The target is a YafQ family toxin of a type II toxin-antitoxin system.

Target sequence: MTYTVHTTSKFERDIKRCKKRHLDINLLLETVEILKNTGSLPSQYHPHKLSGKYAGLWECHIQGDWLLIWSQDDTELILLFTDIGTHSDLF

Starting minibinder sequence: QLSEFARIAIERFQRFEVGRQVYASNSSTVNRFFNENGPRLLAEADPDDDDDFELKVIIGLIQFQ

A model of the two together, with the target as the first chain:
């Protein structure tokens, strides 16, 4: 079942920054395609739930130090992408 | 398979190296995206702001099914 994908204004600003820093947009699109079609990622992406103040959000590794963060509603089939960047960009 | 609006939008997207790379790897998906969204994207985009057009396309592709 295919998820409906939304993005936040923060994510869109993050994309602009990542593009300048040569994030491979094709790898991002591939990651999103897998997520929206299946609701999960293969283990090489290291998907995991965040805790603490970010409880309820997921994180994965697109490539190297590039992190993707999103919320996922498996009942309504909604993905909301909130952040993208390196660890030092986001933390 | 491409509408006239899709061809125009794709040509604009390919003015950028990122756009050319994305199209080269994803042409089928990008063609479908622009066939469905080309007129809207061309109407909404500032004709003098190609960076904004590129960002709109990338965000649109992320949301595209």
């Amino acid at each position: 079942m295919t998820y409906t994908v939304h993005t936040t204004s923060k994510f869109e600003r993050d994309i602009k920054r990542c593009k300048k820093r040569h994030l491979d947009i094709n790898l991002l699109l591939e990651t999103v395609e897998i997520l929206k079609n299946t609701g999960s990622l293969p283990s090489q992406y290291h998907p995991h739930k965040l805790s603490g103040k970010y409880a309820g959000l997921w994180e994965c590794h697109i490539q190297g130090d590039w992190l993707l963060i999103w919320s996922q509603d498996d009942t309504e089939l909604i993905l909301l992408f909130t952040d993208i960047g390196t660890h030092s960009d986001l933390f | 398979q491409l509408s006239e609006f899709a061809r125009i939008a794709i040509e604009r997207f390919q003015r950028f190296e990122v756009g050319r790379q994305v199209y080269a790897s994803n042409s089928s998906t990008v063609n479908r995206f622009f066939n469905e969204n080309g007129p809207r994207l061309l109407a909404e985009a500032d004709p003098d702001d190609d960076d904004d057009f590129e960002l709109k396309v990338i965000i649109g592709l992320i949301q595209f099914q």

All structures and binding effects described here are computed, and none has been measured.

What happens when the binder takes V18I in helix 2, along with I58Y and Q63Y in helix 3?

Prediction: The mutant is far less likely to bind than the starting design, by the model. Y63 adds packing against target H6 and T7, and Y58 keeps its partners, but I18 leaves target K19. The unedited I59 and I62 lose target F11 and L28, respectively. Weaker hydrophobic packing may outweigh the gains, though no single edit can be blamed. The start remains the working design.

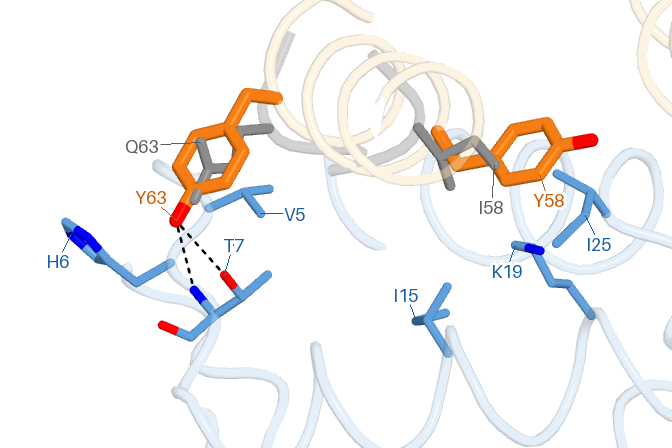
Q63Y and I58Y near target V5, T7, K19 and I25, with old side chains gray, new ones orange and target residues blue. Dashes in these pictures mark polar contacts in a single prediction; some don't hold up in repeat predictions, and the text doesn't count them.

How does the binder fare with V18W and Q21L in helix 2, plus I62W in helix 3?

Prediction: It greatly underperforms in silico. Both tryptophans reach additional target residues, but the binder shifts. Binder positions 21, 25 and 26 all lose their hydrogen bonds to target N26, and V22 leaves target I25. The added bulk may pry helix 2 out of place.

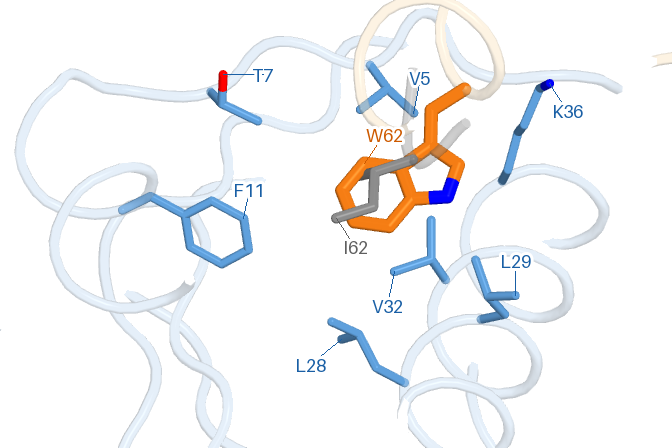
I62W among target V5, F11, L28, L29 and V32.

What does I62Y do alone?

Prediction: This edit is expected to reduce affinity sharply. I62 nestles against target F11, L28 and V32, whereas the mutant cannot be placed reliably on the target. A rigid ring with a polar hydroxyl probably fits this hydrophobic patch poorly.

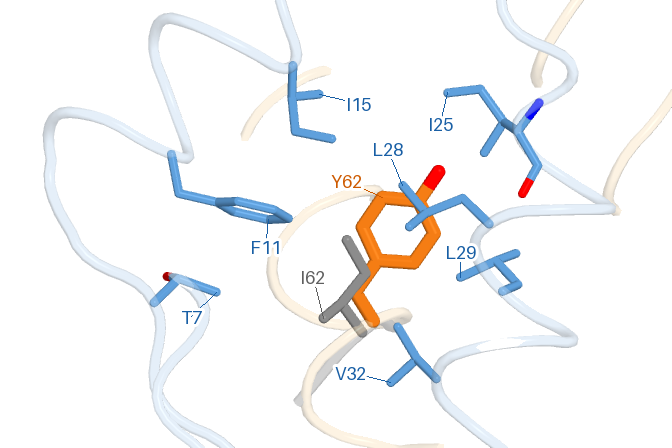
I62Y overlaid on the working design's pose, near target F11, L28 and V32.

What follows from N26H in helix 2, combined with E54R and L61E in helix 3?

Prediction: Binding becomes much less likely, by the model, and no dependable arrangement emerges. Previously, binder N26 hydrogen-bonds to target N26, E54 forms a salt bridge with target K19, and L61 grazes target L29. Arginine may repel the lysine, but its effect cannot be separated from the others.

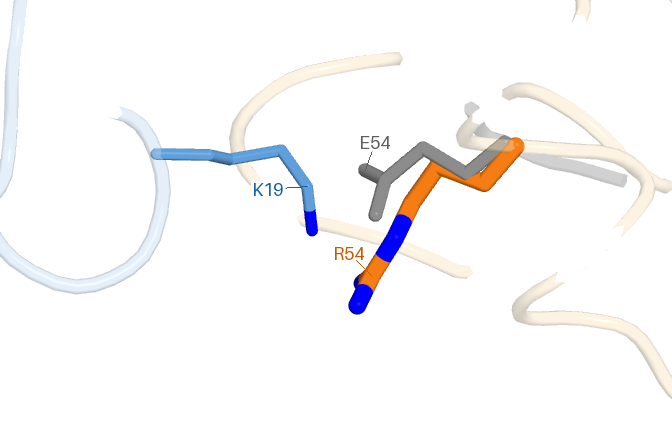
E54R overlaid on the working design's pose, beside target K19.

How does L55Q, in helix 3, compare with the working design?

Prediction: The two perform about equally in silico, and the edit is not kept. Leucine rests against target I15, while glutamine lies against target K16 and hydrogen-bonds to the backbone of target E12. The new contacts seem to offset the lost one.

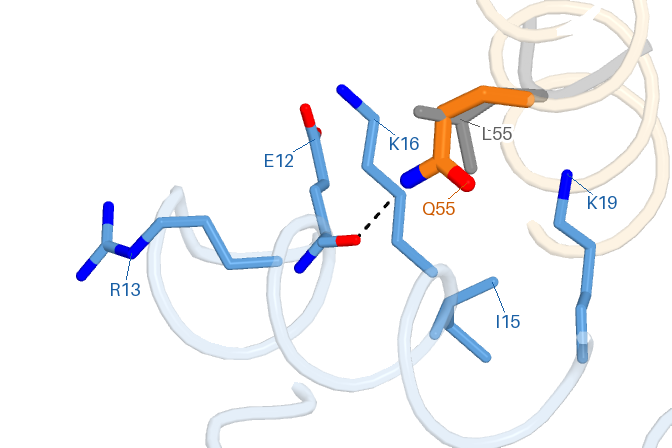
L55Q beside target E12, I15 and K16.

What is the effect of I62L in helix 3?

Prediction: It is expected to enhance affinity, and this mutant becomes the working design. Leucine retains target F11, L28 and V32, adds L29, and hydrogen-bonds through its backbone to target K36. Binder V22 also reaches target L29, and I59 reaches target T7, although I58 leaves target K19 and Q63 loses its hydrogen bond to T7. Leucine matches isoleucine in size but branches farther from the backbone, which may seat it better.

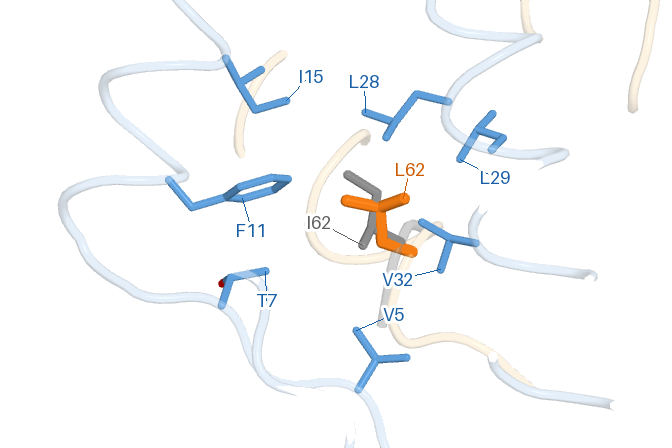
I62L among target F11, L28, L29 and V32.

What if S25N in helix 2 accompanies E54H and I58E in helix 3?

Prediction: The mutant underperforms by a wide margin in silico. The salt bridge to target K19 moves from position 54 to 58. Meanwhile, binder positions 21 and 25 lose their hydrogen bonds to target N26, and V18 and V22 leave target I25. A relocated charge pair apparently cannot make up for loosening helix 2.

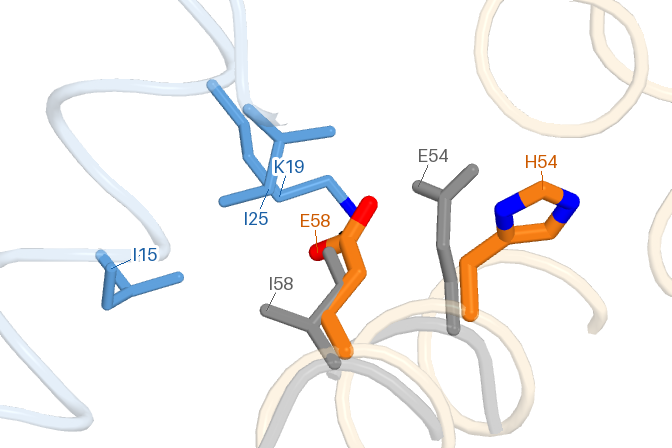
I58E and E54H near target I15, K19 and I25.

How does the binder respond to L62E?

Prediction: By the model, it is far less likely to bind. Leucine's fit against target F11, L28, L29 and V32 gives way to an uncertain placement. Burying a carboxylate among these nonpolar side chains probably costs too much, since it must shed water.

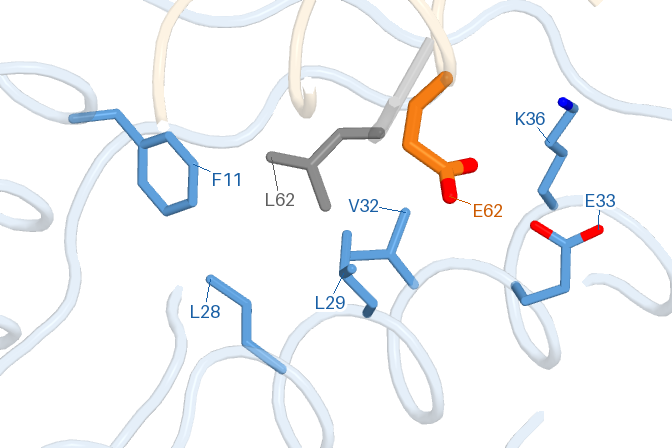
L62E near target F11, L29, V32 and K36.

What comes of V22M in helix 2 with E54R and Q63N in helix 3?

Prediction: A large reduction in affinity is expected. In the working design, V22 meets target I25 and L29, E54 pairs with target K19, and Q63 touches target V5. The mutant has no trustworthy pose. Both mutants containing E54R fare badly, consistent with charge repulsion, but neither isolates it.

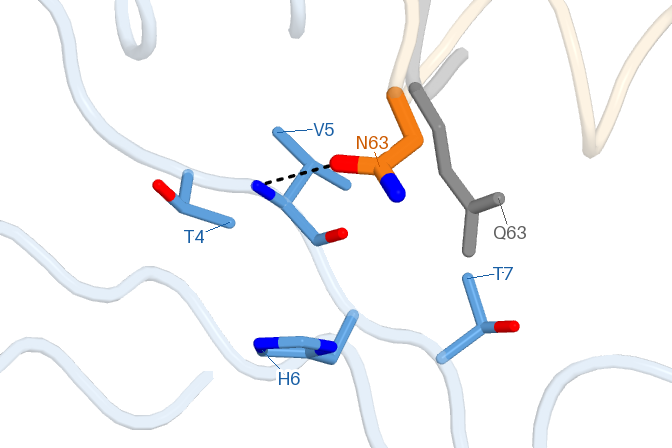
Q63N beside target V5, H6 and T7.

Where does V22F, in helix 2, leave the binder?

Prediction: It underperforms in silico. Phenylalanine keeps target L29 but loses I25. Binder S25 and N26 stop hydrogen-bonding to target N26, while Q21 trades its backbone bond to that residue for another hydrogen bond. The ring may be too bulky for helix 2 to sit as before.

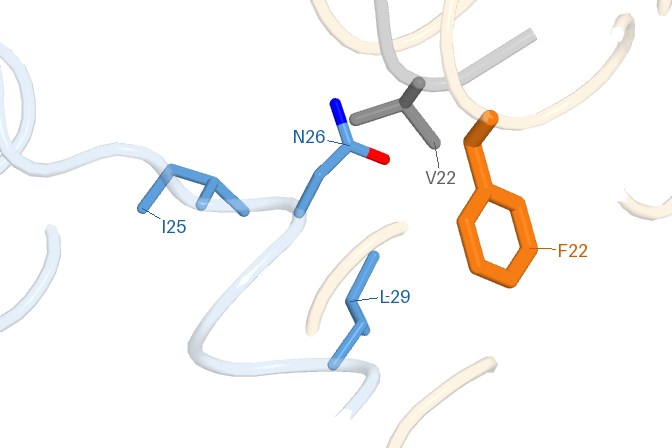
V22F beside target I25, N26 and L29.

What does L62F do in helix 3?

Prediction: It makes binding much less likely, by the model. Phenylalanine keeps leucine's hydrophobic partners and adds target I15, but the backbone hydrogen bond to target K36 disappears, and I59 leaves target T7. Together with the other aromatic mutants here, this suggests that shape matters more than reach.

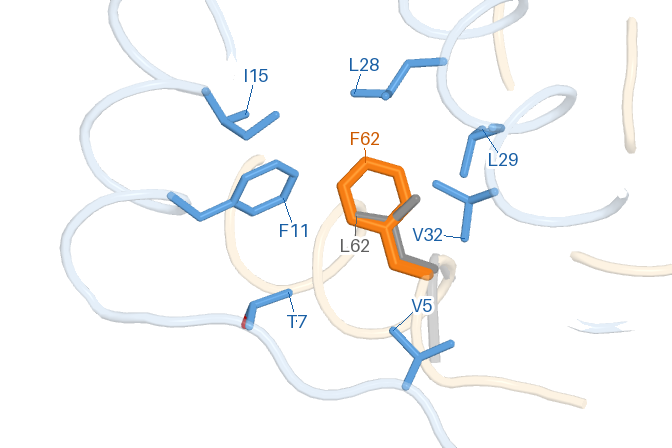
L62F among target F11, I15, L28, L29 and V32.

How do D51Y, E54D and I59L, all in helix 3, act together?

Prediction: They are expected to reduce affinity. Where D51 only brushes target K19, Y51 lies against K16, K19 and K20 and hydrogen-bonds to the K16 backbone. However, the shorter D54 loses the salt bridge, L59 leaves target T7, and L62 loses its bond to target K36. These losses appear to outweigh the tyrosine's gains.

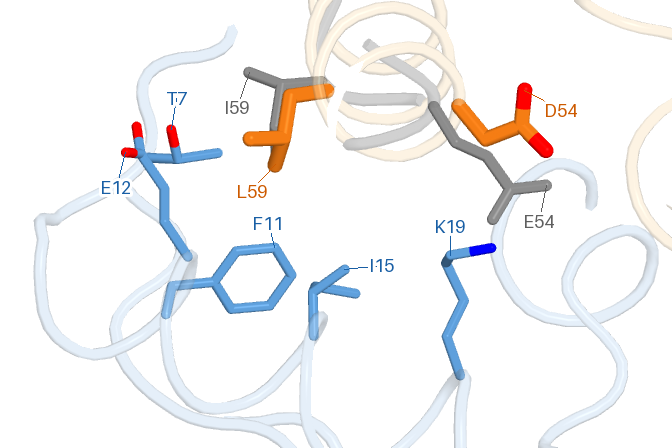
I59L and E54D near target T7, F11, E12 and K19.

What about L55F, also in helix 3?

Prediction: This mutant is less likely to bind, by the model. The ring keeps target I15 and K16 and adds E12, but binder I59 loses target T7 and F11, and L62 loses its bond to target K36. Since flexible glutamine is tolerated here in the starting design, rigid bulk may be the problem.

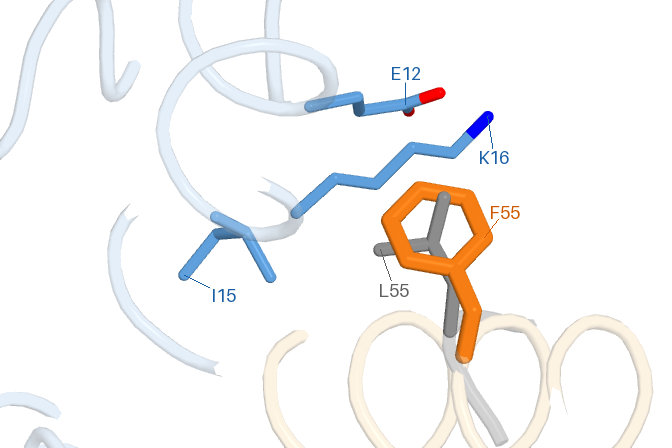
L55F beside target E12, I15 and K16.

How does L62R affect the binder?

Prediction: The mutant falls far short of the working design in silico. No reliable pose replaces leucine's packing against target F11, L28, L29 and V32. Given the glutamate result, this patch seems to reject charge of either sign.

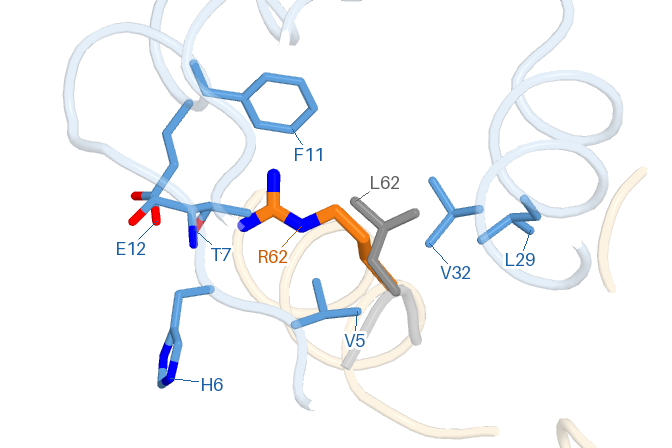
L62R overlaid on the working design's pose, near target F11, L29 and V32.

What results from E4R in helix 1, S25R in helix 2 and Q63K in helix 3?

Prediction: The mutant outperforms in silico, and all three edits enter the working design. R25 lies against target N26 in place of serine's hydrogen bond, K63 stays on target V5, and I58 regains target K19. Position 4 has no lasting target contact before or after. The binder becomes more positive, but neither that nor the modest contact changes establishes which edit helps.

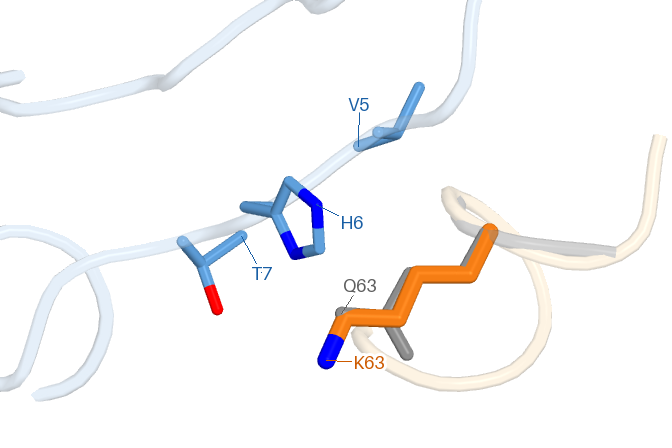
Q63K beside target V5, H6 and T7.

What happens with I8E in helix 1?

Prediction: Affinity is expected to drop steeply, so the edit is not kept. Neither residue steadily touches the target, and contacts do not explain the result. One possibility is that isoleucine supports the binder's own fold, which a charge would disturb.

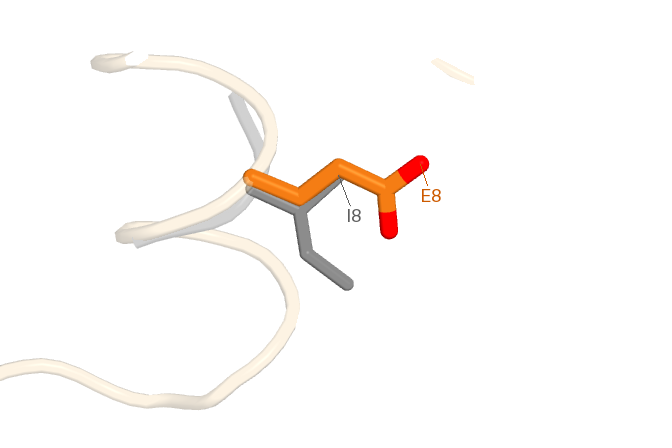
I8E in the binder, with no target residue close enough to be drawn.

The best design overall carries E4R, S25R, I62L and Q63K. By the model, it is far more likely to bind than the start, and its interface is predicted with confidence.

Final sequence: QLSRFARIAIERFQRFEVGRQVYARNSSTVNRFFNENGPRLLAEADPDDDDDFELKVIIGLLKFQ

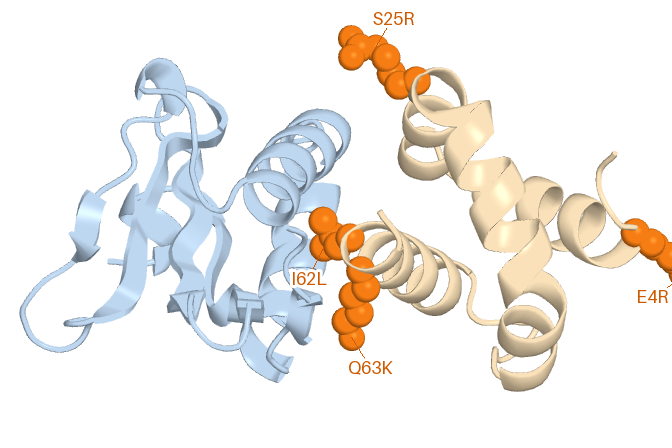
The whole final complex, with the target pale blue, the binder pale orange and side chains that differ from the start as orange spheres.

For this target, the predictions favor leucine at binder position 62, set against target F11, L28, L29 and V32, with its backbone bonded to target K36. Along helix 3, they favor keeping I59 against target T7, F11 and E12, I58 against target K19 and I25, and E54 paired with K19, although these positions are never edited alone. Position 55 accepts leucine or glutamine, and position 63 can meet target V5 with glutamine or lysine. On helix 2, they favor compact hydrophobic residues at 18 and 22 against target I25, with polar or charged residues at 21, 25 and 26 around target N26.

They disfavor aromatic or charged side chains at binder position 62, phenylalanine at 22 or 55, glutamate at 8, and combinations that gain local contacts while loosening helix 2's hold on target I25 and N26.